# Designing an antibody Fv against a Hymenobacter STAS/SEC14 domain-containing protein

Target sequence: MLRLLYHSPTLSIEADEYHGWLYANWRHVPGLPAVQGGCAAILDCLQQTGYCRILNDNRLVCSLWAEAAEWVGRTFMPQLDAAGVRHLAWINARSMYGRLSSSQAVAYTERPHTRLFDDYAEAVAWLRAAEGP

Starting binder, numbered sequentially along each chain: VH: DVQLQESGPSLVKPSQTLSLTCSVTGDVIKVNRLSWIRKFPGNRLEYMGYVYFDGETAYNPSLKSRISITRDTSKNQYYLDLNSVTTEDTATYYCANVHFQYWGQGTLVTVSA VL: DIVLTQSPATLSVTPGNSVSLSCRASQSVETLLHWYQQKSHESPRLLIKFANLLQSGIPSRFSGSGSGTDFTLSINSVETEDFGMYFCQQTSRKHNTFGGGTKLEIK

Co-folded model of the target and the binder:
Amino acid sequence: MLRLLYHSPTLSIEADEYHGWLYANWRHVPGLPAVQGGCAAILDCLQQTGYCRILNDNRLVCSLWAEAAEWVGRTFMPQLDAAGVRHLAWINARSMYGRLSSSQAVAYTERPHTRLFDDYAEAVAWLRAAEGP
Amino acid sequence: DVQLQESGPSLVKPSQTLSLTCSVTGDVIKVNRLSWIRKFPGNRLEYMGYVYFDGETAYNPSLKSRISITRDTSKNQYYLDLNSVTTEDTATYYCANVHFQYWGQGTLVTVSA
Amino acid sequence: DIVLTQSPATLSVTPGNSVSLSCRASQSVETLLHWYQQKSHESPRLLIKFANLLQSGIPSRFSGSGSGTDFTLSINSVETEDFGMYFCQQTSRKHNTFGGGTKLEIK
Repeated sequence: MLRLLYHSPTLSIEADEYHGWLYANWRHVPGLPAVQGGCAAILDCLQQTGYCRILNDNRLVCSLWAEAAEWVGRTFMPQLDAAGVRHLAWINARSMYGRLSSSQAVAYTERPHTRLFDDYAEAVAWLRAAEGP
Repeated sequence: DVQLQESGPSLVKPSQTLSLTCSVTGDVIKVNRLSWIRKFPGNRLEYMGYVYFDGETAYNPSLKSRISITRDTSKNQYYLDLNSVTTEDTATYYCANVHFQYWGQGTLVTVSA
Repeated sequence: DIVLTQSPATLSVTPGNSVSLSCRASQSVETLLHWYQQKSHESPRLLIKFANLLQSGIPSRFSGSGSGTDFTLSINSVETEDFGMYFCQQTSRKHNTFGGGTKLEIK
């Protein structure tokens, strides 16, 4: 079952206690400060749960965040790796700009192992195949 | 609320192998990766290495020829073996989880003839 | 190895005053720099992760800043329980390293 860990206008984070991963569901993203705040919340939730897998859902993101993509890729992704995250399933935004932004962010680093999806069920299947602690 | 506790001998003779155990109780999933760190007399901290939940390890290059970090998932225990010790290996040894938020209380190991 | 140089080695302060502790890395560690307090006969206590993320249960008088090679731990209005050793640690490489420490003591 999902247990709510964090909620803001731009992001909710739930512990998926059945699968053993964090579910991060983003909505409106007004700029880099909101991205950074949400990313800090994800790091805190990783400490609360000890999970090593994240399902990152951008399907409700309808705003441009391209200016944050380099920061996410160069700063946040290494923070996730240092925090013990092994796999990140990233569900694309429906908008072209959101899709470009996530592709750019992923391109900056090899770790954690990150894969982009358009379909929720495919992202879940991939993440289930990854080993958890 | 995960608890880590180091155990093992407090005195080891030069040239012997130092073997320590880190026992984990409580919410064991929060370990994820177990690290060993030691503090020398004079308050210098040295990172020794880690083992992930899936067995992946990495070691301090200066120790790589004589260190082994292993785990037994059925016992929730992690092990440090350090071969061919000298008096310079005298230190307090700690284990810590992936986020370095949970540490054991430390165990002093003296290497002396 | 990435060398972390902490300065000063000892810092004497009267309670109520504010201080800053420095940690300088020999190579960029981006934001993968963390701060610990260690009192006599205790295990290290994590204060700040990722340069500026204050940990739960740590008083708000503690803050961290910096990126790349230069990092600062700040303590506003030092209290008597704050005296002890402070260490920085980098996790930018698989082989982590720690700074040599700063001793914060009563003036």

All structures and binding outcomes here come from computation rather than measurement.

## The VH loops and VL position 32

Would VH Asp54Gln, Glu56His and Val98Arg compromise the binder's hold?

Result: Yes, the predicted hold weakens greatly. VH Asp54 and Glu56 originally form salt bridges with target Arg86, while VH Val98 grazes target Ala82 to Gly84. The variant cannot be placed reliably, but losing both acids plausibly hurts. The starting design remains the reference, on which the next round builds.

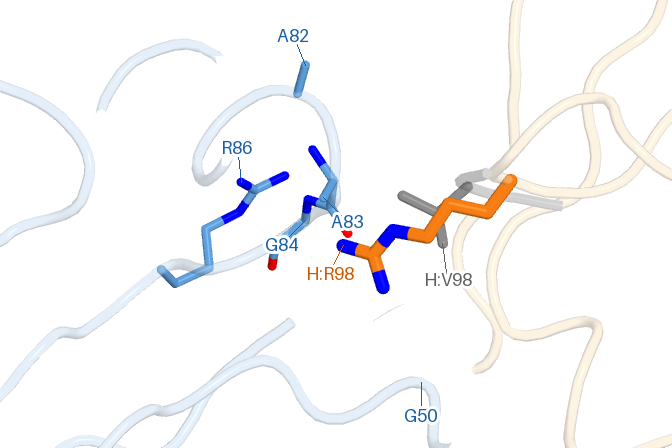
VH Val98Arg near target Ala83 and Arg86, with the old side chain gray, the new one orange and target residues blue. The close-ups each come from a single predicted structure, whose polar contacts are dashed; the text goes by what most predictions agree on, which may be fewer bonds.

If we introduce VH Asn32Arg with VL Leu32Met and Gln55Thr, should the binder improve?

Result: No, expect a steep decline. In the reference, VH Asn32 skims target Gly50 to Cys52, VL Leu32 rests against target Pro78 and Gln79, and VL Gln55 hydrogen-bonds to target Gln47. No dependable complex emerges, and no single replacement can be blamed.

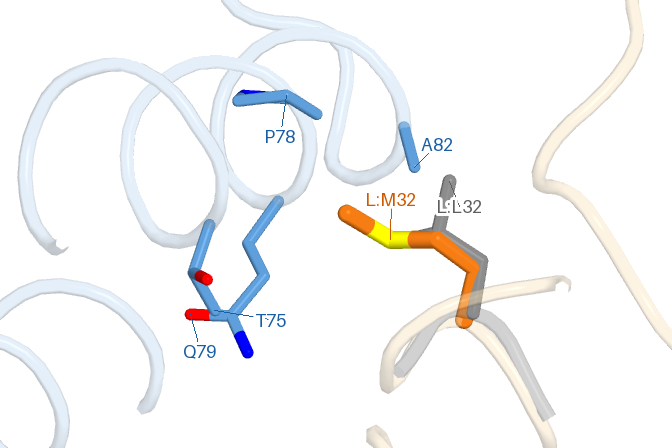
VL Leu32Met beside target Pro78 and Gln79.

## Around target Gln47 and Gln79

Would dropping VH Gln101Asn mean missing a better binder?

Result: Yes, it is predicted to bind better and becomes the reference. Both amides only brush target Gln47, so local contacts do not explain the gain. A new hydrogen bond from VH Asn32 to the target Gly84 backbone may contribute.

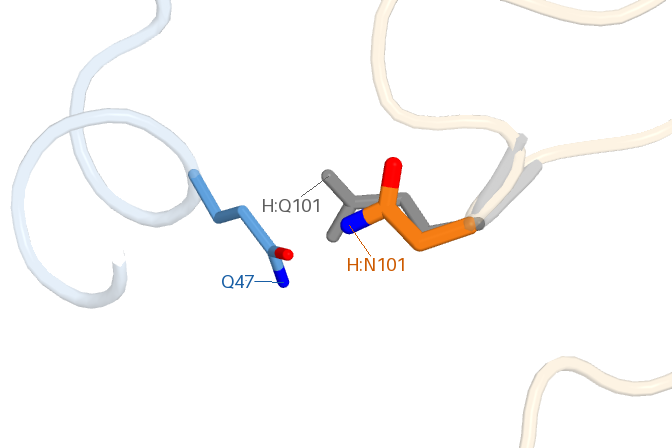
VH Gln101Asn beside target Gln47.

Would you keep or drop VL Leu32Trp?

Result: Drop it; predicted binding suffers badly. Leucine fits against target Pro78 and Gln79, whereas tryptophan leaves the binder's placement uncertain. The indole is probably too bulky for this spot on the helix.

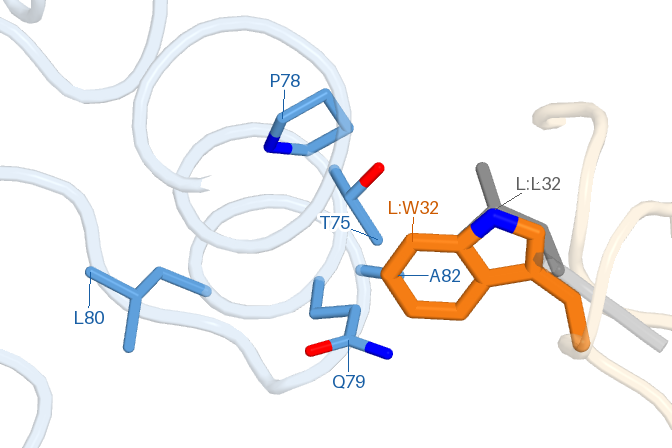
VL Leu32Trp near target Pro78, Gln79 and Ala82.

## CDR-H2 and the VL loops

Is VH Arg33Asn and Asp54Ile with VL Phe50Tyr affinity-enhancing, affinity-reducing or neutral?

Result: Strongly affinity-reducing, by prediction. In the reference, VH Arg33 grazes target Ala82, VH Asp54 pairs with target Arg86, and VL Phe50 covers target Leu43, Gln79 and Ala82. Losing the charge or burying a hydroxyl could hurt, but the variant's structure is too uncertain to tell.

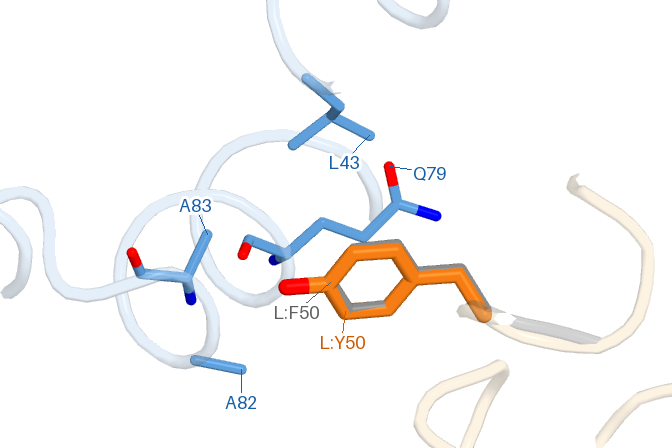
VL Phe50Tyr, overlaid on the earlier design's pose, near target Leu43, Gln79 and Ala82.

Would VH Lys30Ser and Tyr52Arg with VL Leu53Gln loosen the binder's hold?

Result: Yes, severely in the model, which finds no trustworthy arrangement. Previously, VH Lys30 hydrogen-bonds to the target Gln48 backbone, VH Tyr52 leans on target Arg86, and VL Leu53 meets target Ala40. Repulsion between the new arginine and target Arg86 is one possible cause.

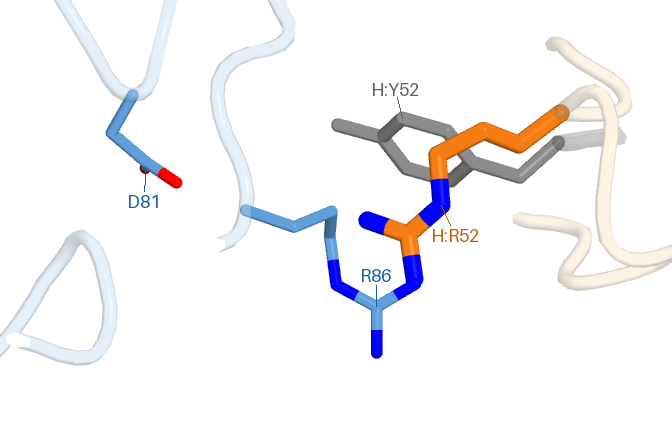
VH Tyr52Arg near target Asp81 and Arg86.

Should we expect improvement from VH Tyr52Asp and Phe53Tyr with VL Thr91Lys?

Result: Yes, improvement is expected, and this becomes the reference. VH Asp52 trades packing for a salt bridge with target Arg86. The VH 53 ring shifts from target Cys52 and Glu131 to Pro133 onto that same arginine. VL Lys91 packs against target Ala82 and hydrogen-bonds to its backbone, where threonine hardly reaches.

Elsewhere, VL Lys49 gains a salt bridge with target Asp44, and VH Asn101 settles against target Gln47. Together these gains seem to outweigh the positive VH Arg33 now lying near target Arg86.

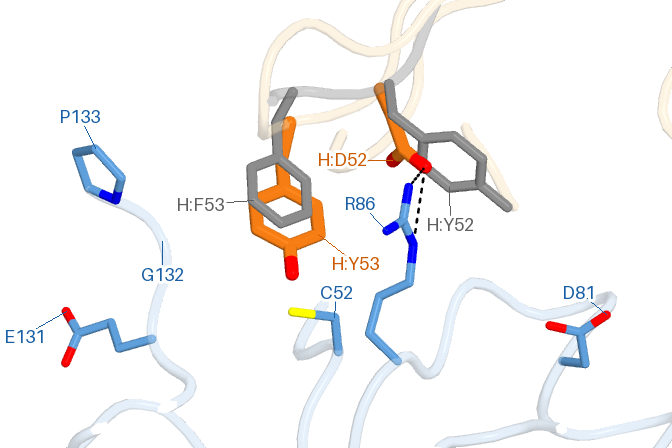
VH Tyr52Asp and Phe53Tyr around target Cys52, Arg86 and Pro133.

## CDR-H3, CDR-L3 and their neighbours

Is the variant with VH Arg33Tyr, His99Tyr and Asn101His one to keep?

Result: Drop it; computed binding falls sharply. VH Tyr33 removes the like charge near target Arg86, VH Tyr99 retains histidine's packing and adds hydrogen bonds to the target Leu46 and Ala83 backbones, and VH His101 still meets target Gln47. These contacts do not explain the fall.

The cost may lie elsewhere: VH Ile29 leaves target Tyr51, VL Leu32 leaves target Pro78, and VL Arg93 approaches the like-charged target Arg111, although it also pairs with target Asp81.

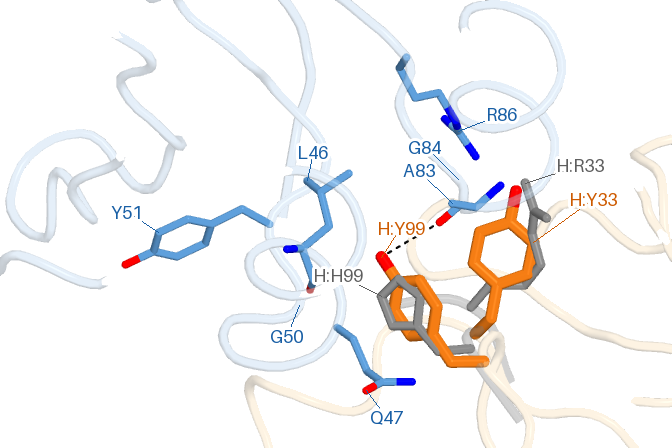
VH His99Tyr and Arg33Tyr near target Leu46, Gln47, Ala83 and Arg86.

How would you classify VL Thr31Val, Lys91Leu and Ser92Gly together?

Result: Neutral for predicted affinity, so the reference stays. VL Val31 touches target Gln79 without threonine's hydrogen bond, VL Leu91 loses target Ala82, and VL 92 has no lasting contact either way. New hydrogen bonds from VH Arg33 to the target Asp81 and Ala82 backbones may compensate.

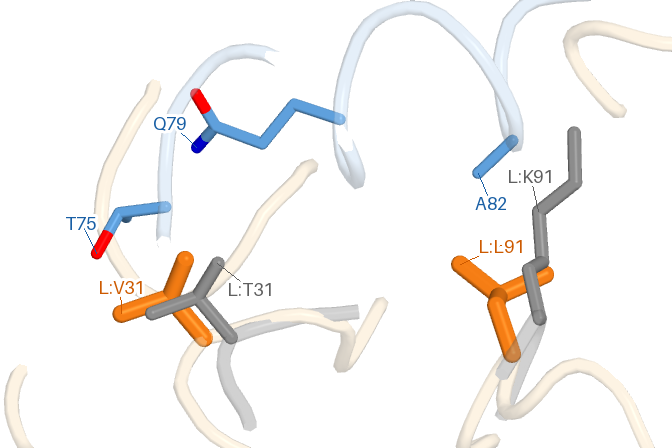
VL Thr31Val and Lys91Leu near target Thr75, Gln79 and Ala82.

## The target's loops and C-terminus

Would VH Tyr53Thr and Asp54Tyr with VL Glu30Lys compromise the hold?

Result: Unlikely; the modelled hold stays about the same, and the reference is unchanged. VH Thr53 gives up packing against target Arg86. VH Tyr54 loses a salt bridge but covers target Arg86, Gly132 and Pro133, perhaps standing in for the missing ring. VL 30 only skims target Arg74 and Pro78 with either charge.

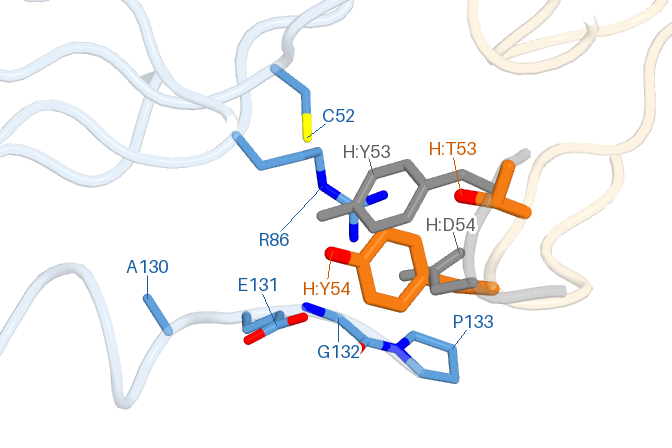
VH Tyr53Thr and Asp54Tyr near target Arg86, Gly132 and Pro133.

If we introduce VH Ile29Phe and Tyr53Val with VL Lys49Gln, should binding improve?

Result: No, expect a decline. VH 29 moves from target Tyr51 to Thr49, and VH Val53 scarcely reaches target Arg86. VL Gln49 loses lysine's salt bridge to target Asp44 and hydrogen bond to target Gln47, against which VH Asn101 also stops packing. Any of these losses could contribute.

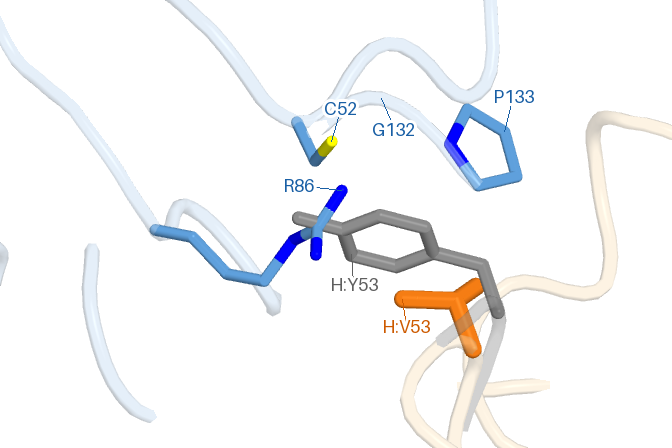
VH Tyr53Val near target Cys52 and Arg86.

Would discarding VH Asn32Tyr and Glu56Gln with VL Thr31Leu mean missing a better binder?

Result: No, predicted binding declines greatly, with no credible placement on the target. The replacements remove the groups that link VH 56 to target Arg86 and hydrogen-bond VL 31 to target Gln79. Tyrosine may also crowd target Gly50, Cys52 and Gly84, which VH Asn32 only brushes.

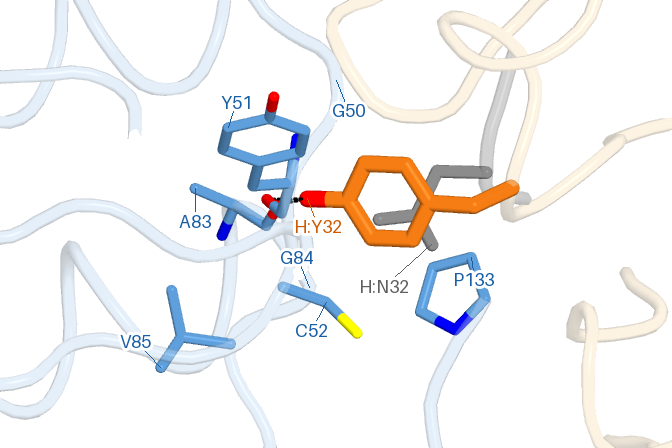
VH Asn32Tyr among target Gly50, Cys52 and Gly84.

## From target Pro78 to Arg86

Would you keep or drop VH Ile29Lys and Val98Ile with VL Glu30Leu?

Result: Keep it as the new reference; predicted binding improves. VH Ile98 and VL Leu30 turn glancing contacts into packing against target Ala83 and Pro78, respectively, plausibly because both surfaces are nonpolar. VH Lys29 loses target Tyr51, while VH Asn32 gains target Pro133 and VH Tyr53 hydrogen-bonds to target Arg86. The credit belongs to the combination.

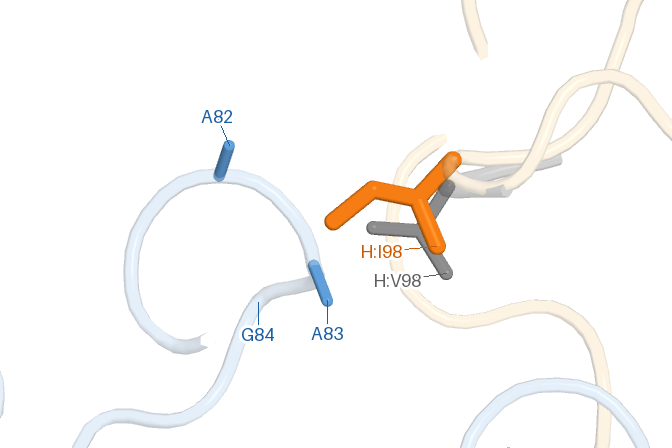
VH Val98Ile beside target Ala82, Ala83 and Gly84.

Does VH Asp52His and Tyr53Asn with VL Phe50Pro enhance affinity, reduce it or leave it alone?

Result: It greatly reduces predicted affinity, and the binding geometry is unresolved. The VH replacements remove an acid and a ring that engage target Arg86. VL Pro50 removes the ring lying against target Leu43 and Gln79, and may distort its own loop.

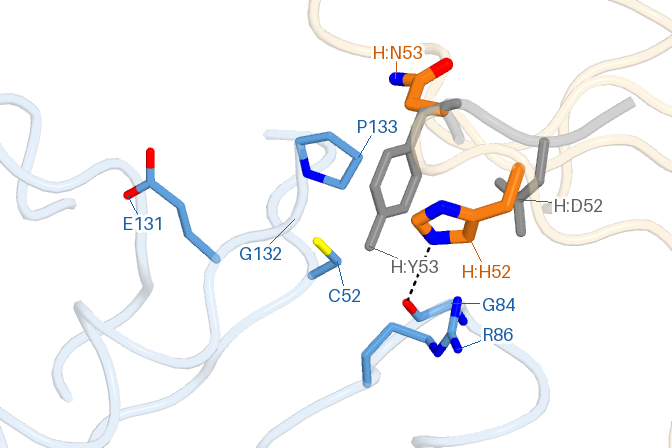
VH Asp52His and Tyr53Asn near target Cys52, Arg86 and Pro133.

## The whole interface

The best design comes from round 13 and is predicted to bind far better than the start. It carries VH Ile29Lys, Tyr52Asp, Phe53Tyr, Val98Ile and Gln101Asn, with VL Glu30Leu and Thr91Lys.

Final sequences: VH: DVQLQESGPSLVKPSQTLSLTCSVTGDVKKVNRLSWIRKFPGNRLEYMGYVDYDGETAYNPSLKSRISITRDTSKNQYYLDLNSVTTEDTATYYCANIHFNYWGQGTLVTVSA VL: DIVLTQSPATLSVTPGNSVSLSCRASQSVLTLLHWYQQKSHESPRLLIKFANLLQSGIPSRFSGSGSGTDFTLSINSVETEDFGMYFCQQKSRKHNTFGGGTKLEIK

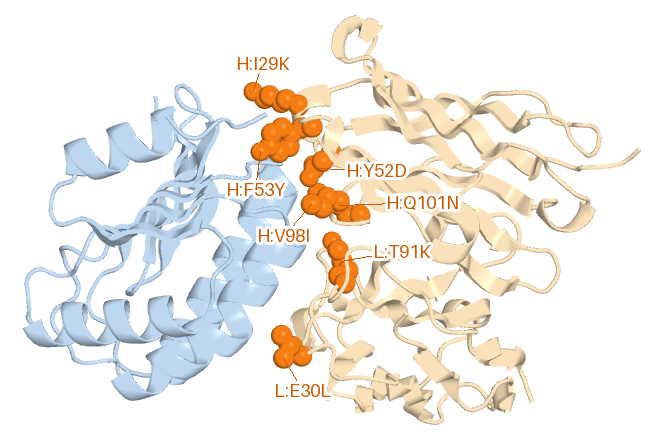
The final complex, with the target pale blue, the binder pale orange and side chains changed from the start as orange spheres.

The predictions favor surrounding target Arg86 with acids at VH 52, 54 and 56 and an aromatic ring at VH 53, although a combination moving the ring to VH 54 is tolerated. Along the target helices, they favor nonpolar side chains: VH Ile98 on target Ala83, VL Leu30 and Leu32 on target Pro78, and VL Phe50 on target Leu43 and Gln79.

Polar partners complete the modelled interface. VH His99, VH Asn101 and VL Gln55 meet target Gln47, and VL Lys49 pairs with target Asp44. The hydrogen bonds from VL Thr31 and Lys91 appear replaceable.

Only the preferences for asparagine over glutamine at VH 101 and leucine over tryptophan at VL 32 rest on single replacements. With that caution, the predictions favor avoiding great bulk at VL 32, added positive charge in CDR-H2, and the loss of acids or rings around target Arg86 without new packing in return.